# Substitutions in a minibinder against a bacterial Appr-1-p processing protein

Target, the Appr-1-p processing protein: MAVIIINGDLLTASEDIIGHQVNCKGVMGSGVAKLIKEKYPEAFTVYKEKCNEIVDKQELLGICQLVECAEGKTVANLFGQLKYGRGKEQYTDYAALEKALNELKNRARKANSSIALPFNIGCGLANGSWDVVSKMIEEIYSDYDVTLYKL

Starting binder, 79 residues: QTVDLDEAYFDFVEANGVSDEVSPPDLAIYAEAFGRVAAAEALRLNPGLSPAEVDALRTKYAKEFIEMHELYREASRQQ

Backbone model:
């Protein structure tokens, strides 16, 4: 069982599930999330509906939402941050991201599905530390394979 | 109360279909339109703003639109 890093485009991944971090505000406006919305609009539609259904947005934190999309691909929307912005503050909620990543592993194992994630998940504009997130991924995925795509 | 420029930005680009690959002339047109919309919202939140202050905000927000477009576009390219 290993964390594998591939130099390549996440959106070309052969894995069954493509995961990415989402905010609780219903916006996929930049980063990986924008690319996911462009390629797999169903992933955005279902995500937006869930954000609209939940009044207290903090209840979304830590959820792993799986959305079946075109070409047999499943998108995992990992609710790892409450809001977003251009600030230098940390938007990534480590506890929420950890919970969502654990749930992703558990659901993938039950479905015998492979997982692709972006390298630096939660560490772009959301300002998480890759030192923290990479250790989190290594610990969670010690017993189930995951592939990180790095451009 | 102040305008949440990041929310306003994404609302605008969604409503108007603004592409990451938009041409510079078209980007300038969108930026001017965004500046007017965001400045109008600033006035709604603070009715005490003078016409000169609203004009200054309009120009400022147009510049911020271009900066946000570049920043968010680059964030997508670094994935």
């Amino acid at each position: 069982m290993a964390v594998i890093i591939i130099n390549g485009d996440l959106l070309t991944a052969s894995e069954d599930i493509i995961g990415h971090q989402v905010n609780c505000k219903g916006v996929m406006g930049s980063g990986v999330a924008k690319l996911i919305k462009e390629k797999y609009p169903e992933a955005f539609t279902v995500y937006k509906e869930k954000c609209n259904e939940i009044v207290d947005k903090q209840e979304l934190l830590g959820i792993c939402q799986l959305v079946e999309c075109a070409e047999g691909k499943t998108v995992a929307n990992l609710f790892g941050q409450l809001k977003y912005g251009r600030g230098k503050e940390q938007y990534t909620d480590y506890a929420a991201l950890e919970k969502a990543l654990n749930e992703l592993k558990n659901r993938a194992r039950k479905a015998n599905s492979s997982i692709a994630l972006p390298f630096n998940i939660g560490c772009g504009l959301a300002n998480g530390s890759w030192d923290v997130v990479s250790k989190m991924i290594e610990e969670i995925y010690s017993d189930y394979d995951v592939t990180l795509y790095k451009l | 109360q102040t305008v949440d420029l990041d929310e306003a930005y994404f609302d605008f680009v969604e409503a108007n279909g603004v592409s990451d690959e938009v041409s510079p002339p078209d980007l300038a047109i969108y930026a001017e339109a965004f500046g007017r919309v965001a400045a109008a919202e600033a006035l709604r939140l603070n009715p005490g703003l003078s016409p000169a202050e609203v004009d200054a905000l309009r120009t400022k927000y147009a510049k911020e639109f271009i900066e946000m477009h570049e920043l968010y576009r680059e964030a997508s390219r670094q994935q």

All structures and binding outcomes here are computational estimates, and none has been measured.

The target site consists mostly of loops, which present Val27, Gly29, Ser30, Gly31, Tyr84, Arg86 and Leu125. Helical residues Val32, Lys34, Leu35 and Lys37 lie alongside. The binder meets this surface mainly with helices 1 and 3. Each round alters the reference, the best design so far, and is judged against it.

1. When leucine 5 to methionine and leucine 71 to isoleucine are modeled, the complex is stabilized. Binder residue 5 only grazes target Arg86 in either form. On helix 3, Ile71 still rests against Arg86 but loses target Leu125, while binder Gln79 picks up target Leu151. These shifts do not clearly explain the gain. Both substitutions enter the reference.

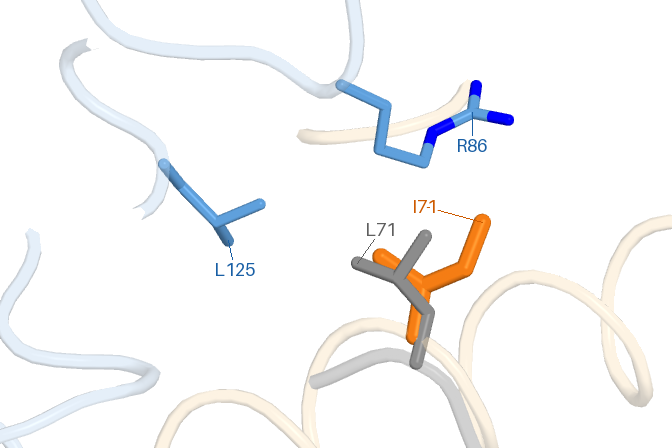
Leucine 71 to isoleucine near target Arg86 and Leu125, with the old side chain gray, the new one orange and target residues blue. In every panel, a dashed line is a polar contact in that particular model; some don't hold up in repeat predictions, and the text doesn't count them.

2. After phenylalanine 10 to isoleucine and methionine 68 to tyrosine, the binder is predicted to bind far more loosely. In the reference, Phe10 on helix 1 covers target Val27, Gly29 and Tyr84, and Met68 on helix 3 lies against target Arg86. The variant cannot be placed reliably. Losing a flat ring or crowding the arginine could be responsible, and neither substitution is kept.

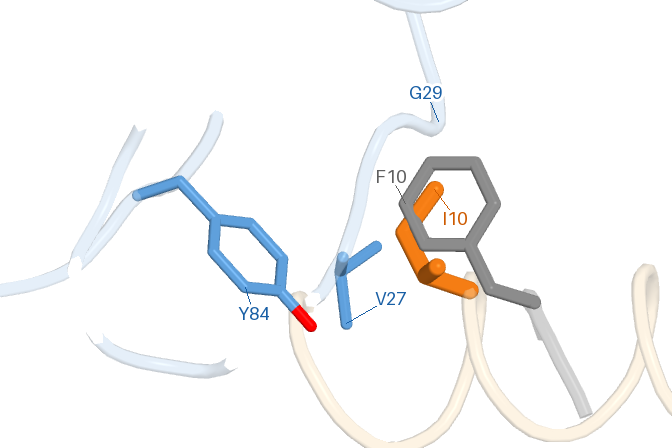
Phenylalanine 10 to isoleucine, with target Val27, Gly29 and Tyr84.

3. Arginine 36 to glutamine with serine 76 to asparagine disfavors predicted binding. Binder residue 36, on helix 2, makes no lasting target contact either way. Asn76 retains the serine's hydrogen bond to the target Gly31 backbone and also touches target Ser30, so no lost contact accounts for the decline. The reference stands.

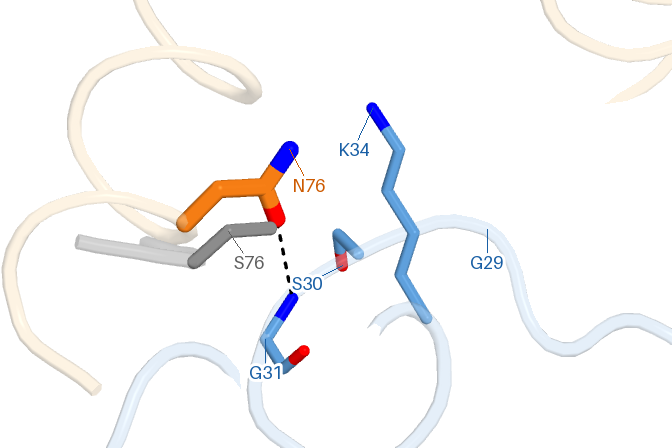
Serine 76 to asparagine, with target Ser30 and Gly31.

4. Phenylalanine 10 to tyrosine and alanine 75 to valine make the design bind worse in the model. Tyr10 keeps the ring's contacts and adds a hydrogen bond to the target Gly29 backbone. Val75 still meets target Leu125, and binder Asp6 now touches target Tyr84. The cost of burying a hydroxyl, or of putting a branched valine in a helix, may outweigh these additions. Both are dropped.

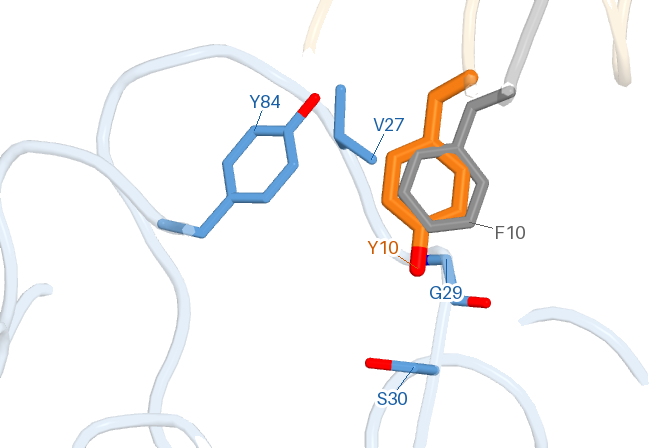
Phenylalanine 10 to tyrosine, with target Val27, Gly29 and Tyr84.

5. The effect of aspartate 6 to isoleucine and glutamate 14 to aspartate is to reduce predicted binding sharply. The original helix 1 acids form salt bridges with target Arg86 and Lys37, respectively. No dependable complex emerges, perhaps because isoleucine has no charge and aspartate has a shorter reach. The reference is unchanged.

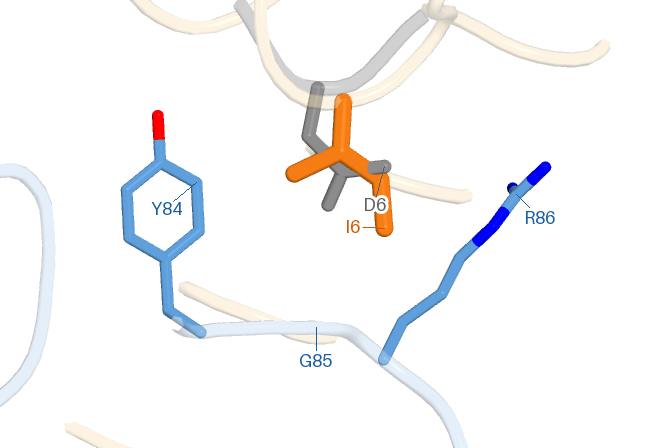
Aspartate 6 to isoleucine, with target Tyr84, Gly85 and Arg86.

6. With aspartate 20 to tyrosine and tyrosine 72 to serine, computed affinity is far lower than the reference's. Asp20, in a binder loop, normally pairs with target Lys34, while Tyr72 on helix 3 spans target Ser30, Arg86 and Leu125. The variant's position is uncertain, but serine seems too small to fill the ring's space. The pair is discarded.

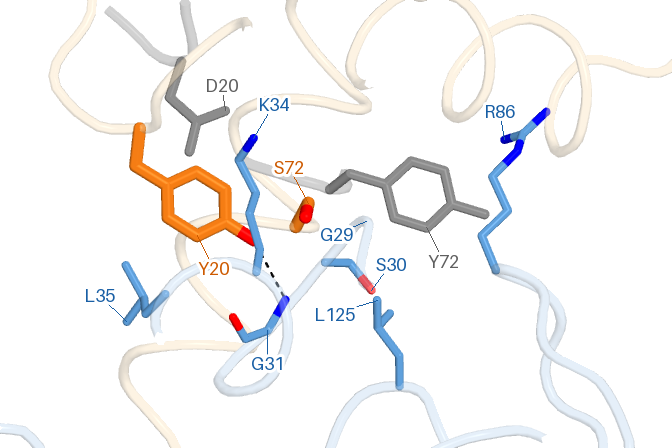
Tyrosine 72 to serine and aspartate 20 to tyrosine, with target Ser30, Lys34, Arg86 and Leu125.

7. When lysine 60 to glutamate and serine 76 to threonine are modeled, the complex is greatly stabilized. Thr76 preserves the hydrogen bond to target Gly31 and reaches target Leu35, plausibly through its extra methyl group. Binder Gln79 trades target Leu151 for Gly31. Residue 60 on helix 3 has no steady target partner, though negative charge may suit this basic site. Credit cannot be divided, and both substitutions are carried forward.

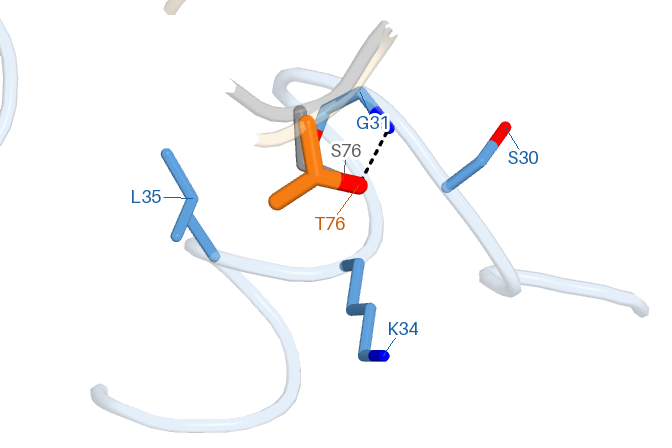
Serine 76 to threonine, with target Gly31 and Leu35.

8. After aspartate 11 to glutamate and aspartate 20 to isoleucine, the binder is expected to bind about as before. Neither acid at binder position 11 holds a target contact. Ile20 replaces the salt bridge to target Lys34 with packing, which suggests that the lysine's hydrocarbon stem offers some compensation. The reference keeps both aspartates.

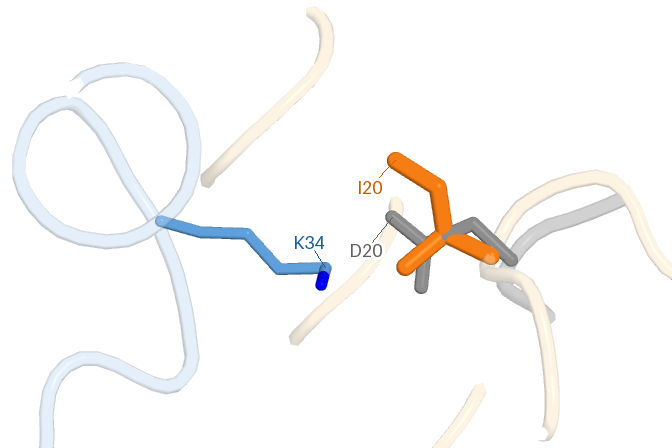
Aspartate 20 to isoleucine, with target Lys34.

9. Within the binding region, phenylalanine 10 to asparagine with methionine 68 to phenylalanine strongly disfavors predicted binding. The model settles on no clear arrangement. A small polar amide probably covers target Val27 and Tyr84 poorly, and a rigid ring may fit target Arg86 less readily than flexible methionine does. Neither is retained.

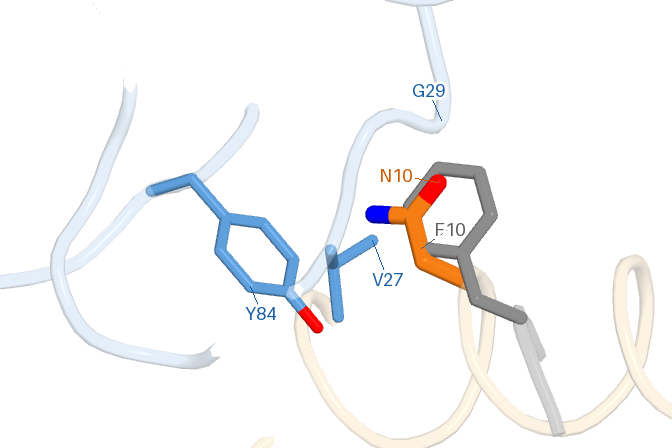
Phenylalanine 10 to asparagine, with target Val27, Gly29 and Tyr84.

10. Methionine 68 to isoleucine and threonine 76 to asparagine make the design bind far worse by prediction. Without a trustworthy pose, the causes must be inferred. Asparagine may forfeit the contact with target Leu35, and branched isoleucine may sit badly against target Arg86. Asn76 also accompanies the decline in round 3, but neither round tests it alone. The reference holds.

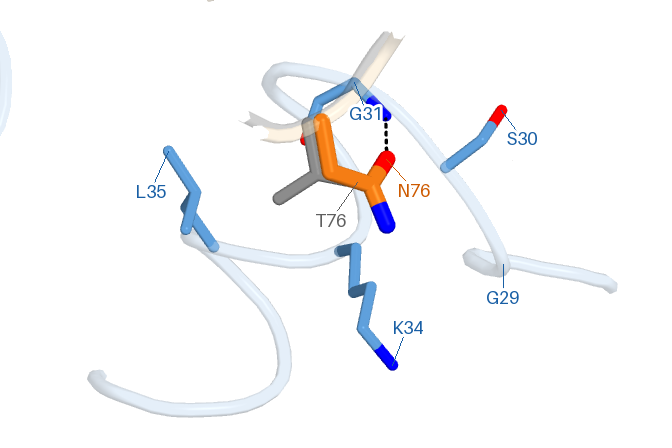
Threonine 76 to asparagine, with target Gly31 and Leu35.

11. What phenylalanine 10 to tryptophan and aspartate 20 to arginine do is greatly reduce modeled binding. The bound geometry is unresolved. Tryptophan may be too large for the target patch at Val27, Gly29 and Tyr84, while arginine would bring a like charge toward target Lys34. Both are set aside.

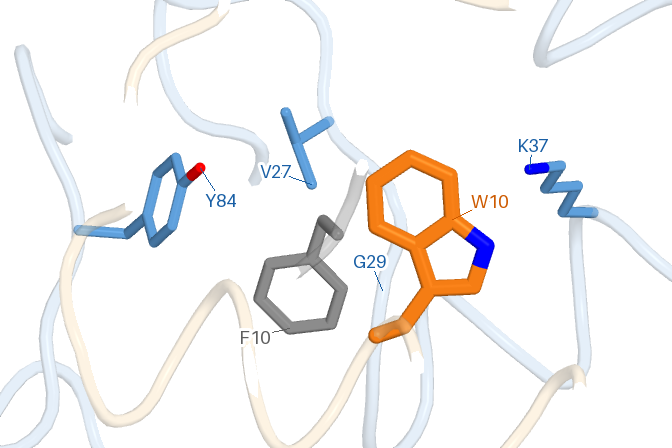
Phenylalanine 10 to tryptophan, with target Val27, Gly29, Lys37 and Tyr84.

12. With aspartate 4 to serine and glutamate 64 to phenylalanine, predicted affinity is about the same as the reference's. Binder loop residue 4 has no regular target contact before or after. Phe64 gives up a salt bridge to target Arg86, while a backbone hydrogen bond appears between binder Tyr72 and target Ser30. The bridge thus seems dispensable, or its loss is offset. Neither substitution is adopted.

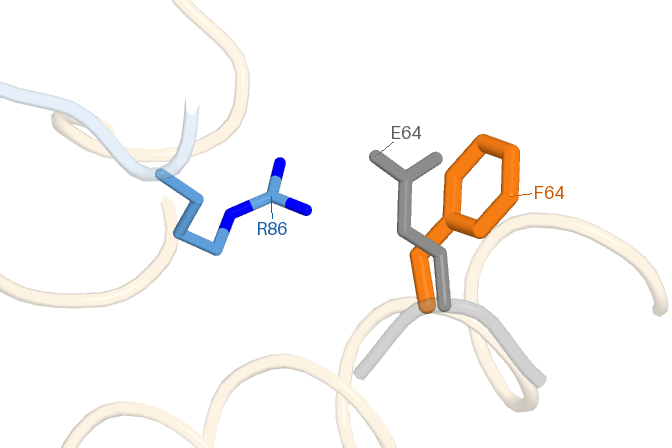
Glutamate 64 to phenylalanine, with target Arg86.

13. When aspartate 6 to glutamate and phenylalanine 10 to leucine are modeled, the complex is severely destabilized. Both changes are conservative, yet no reliable pose results. The longer acid may misalign with target Arg86, and leucine lacks the flat face that Phe10 offers to target Gly29 and its neighbors. The reference stays.

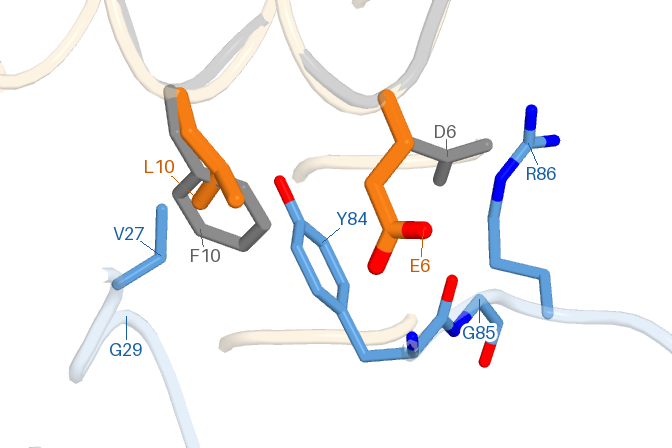
Aspartate 6 to glutamate and phenylalanine 10 to leucine, laid onto the earlier design's pose, with target Val27, Gly29, Tyr84 and Arg86.

14. After arginine 36 to valine and histidine 69 to phenylalanine, the binder is predicted to bind tighter. These positions, on helices 2 and 3, make no consistent target contact in either design, so the interface offers no explanation. The more hydrophobic side chains might steady the binder's own fold. Both join the reference.

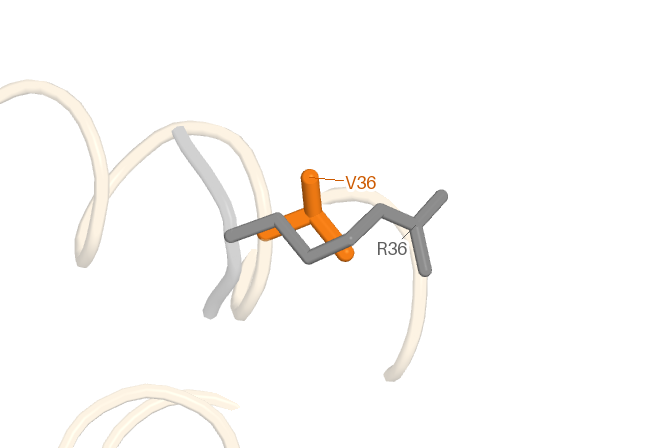
Arginine 36 to valine, with no target residue close enough to be drawn.

15. Isoleucine 71 to tryptophan with tyrosine 72 to threonine strongly disfavors computed binding. In the current reference, Ile71 touches both target Arg86 and Leu125, and Trp71 does likewise. Thr72, however, loses both partners and keeps only target Ser30. Binder Glu64 also loses its salt bridge, and binder Asp20 approaches the like charge of target Glu38. A new contact between binder Thr76 and target Lys34 apparently cannot compensate. As in round 6, the missing tyrosine ring is a plausible cause, and the pair is rejected.

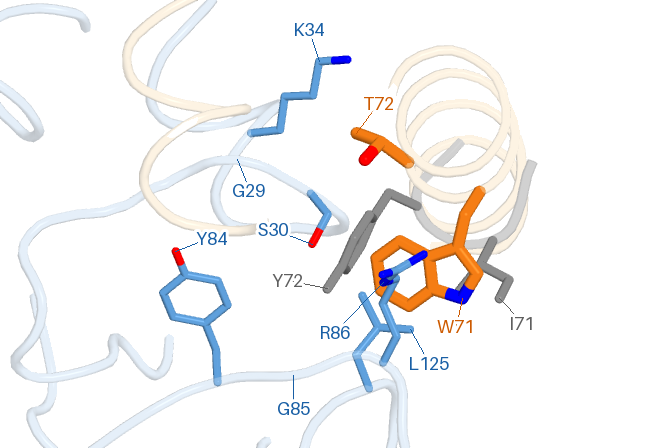
Tyrosine 72 to threonine and isoleucine 71 to tryptophan, with target Ser30, Arg86 and Leu125.

16. Glutamate 7 to lysine and alanine 75 to leucine make the design bind far worse in the model. Binder residue 7 only brushes target Tyr84 either way. Leu75 keeps target Leu125 and adds Gly31, and binder Gln79 gains target Leu35, but binder Ile71 loses Leu125. The larger side chain may displace helix 3, or the new positive charge may suit the basic site poorly. Neither is carried forward.

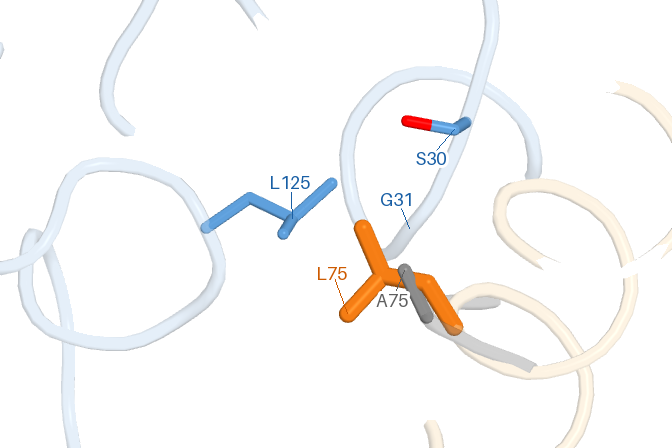
Alanine 75 to leucine, with target Ser30, Gly31 and Leu125.

The best design is the reference from round 14, which carries Met5, Val36, Glu60, Phe69, Ile71 and Thr76. Its interface is modeled with confidence, and it is predicted to bind far better than the starting design.

Final binder: QTVDMDEAYFDFVEANGVSDEVSPPDLAIYAEAFGVVAAAEALRLNPGLSPAEVDALRTEYAKEFIEMFEIYREATRQQ

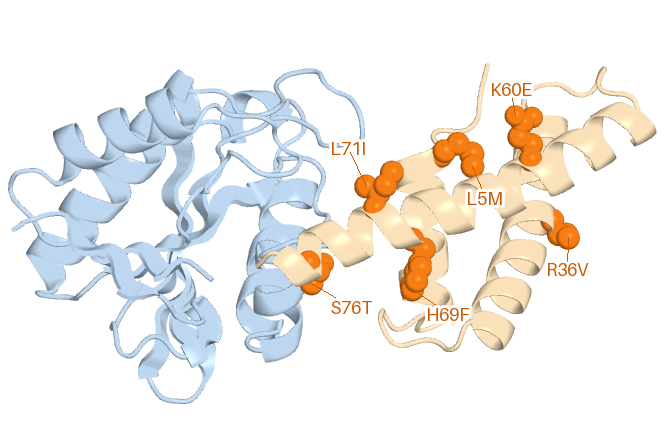
The final complex, with the target pale blue, the binder pale orange and side chains that differ from the start as orange spheres.

Because every round pairs two substitutions, preferences at single positions are inferences. The predictions favor two aromatic anchors on the binder: Phe10 over target Val27, Gly29 and Tyr84, and Tyr72 among target Ser30, Arg86 and Leu125. Along helix 3, they favor flexible Met68 and aliphatic Ile71 against target Arg86, and a small Ala75 beside target Leu125. At binder position 76 they favor threonine, which both bonds to the target Gly31 backbone and touches Leu35.

The predictions also favor keeping binder Asp6 and Glu14 opposite target Arg86 and Lys37, whereas the salt bridges from binder Asp20 and Glu64 appear replaceable. They argue against replacing Phe10 or Met68, even with similar residues, and against shrinking Tyr72, enlarging Ala75, placing asparagine at position 76 or adding positive charge near the target's basic side chains.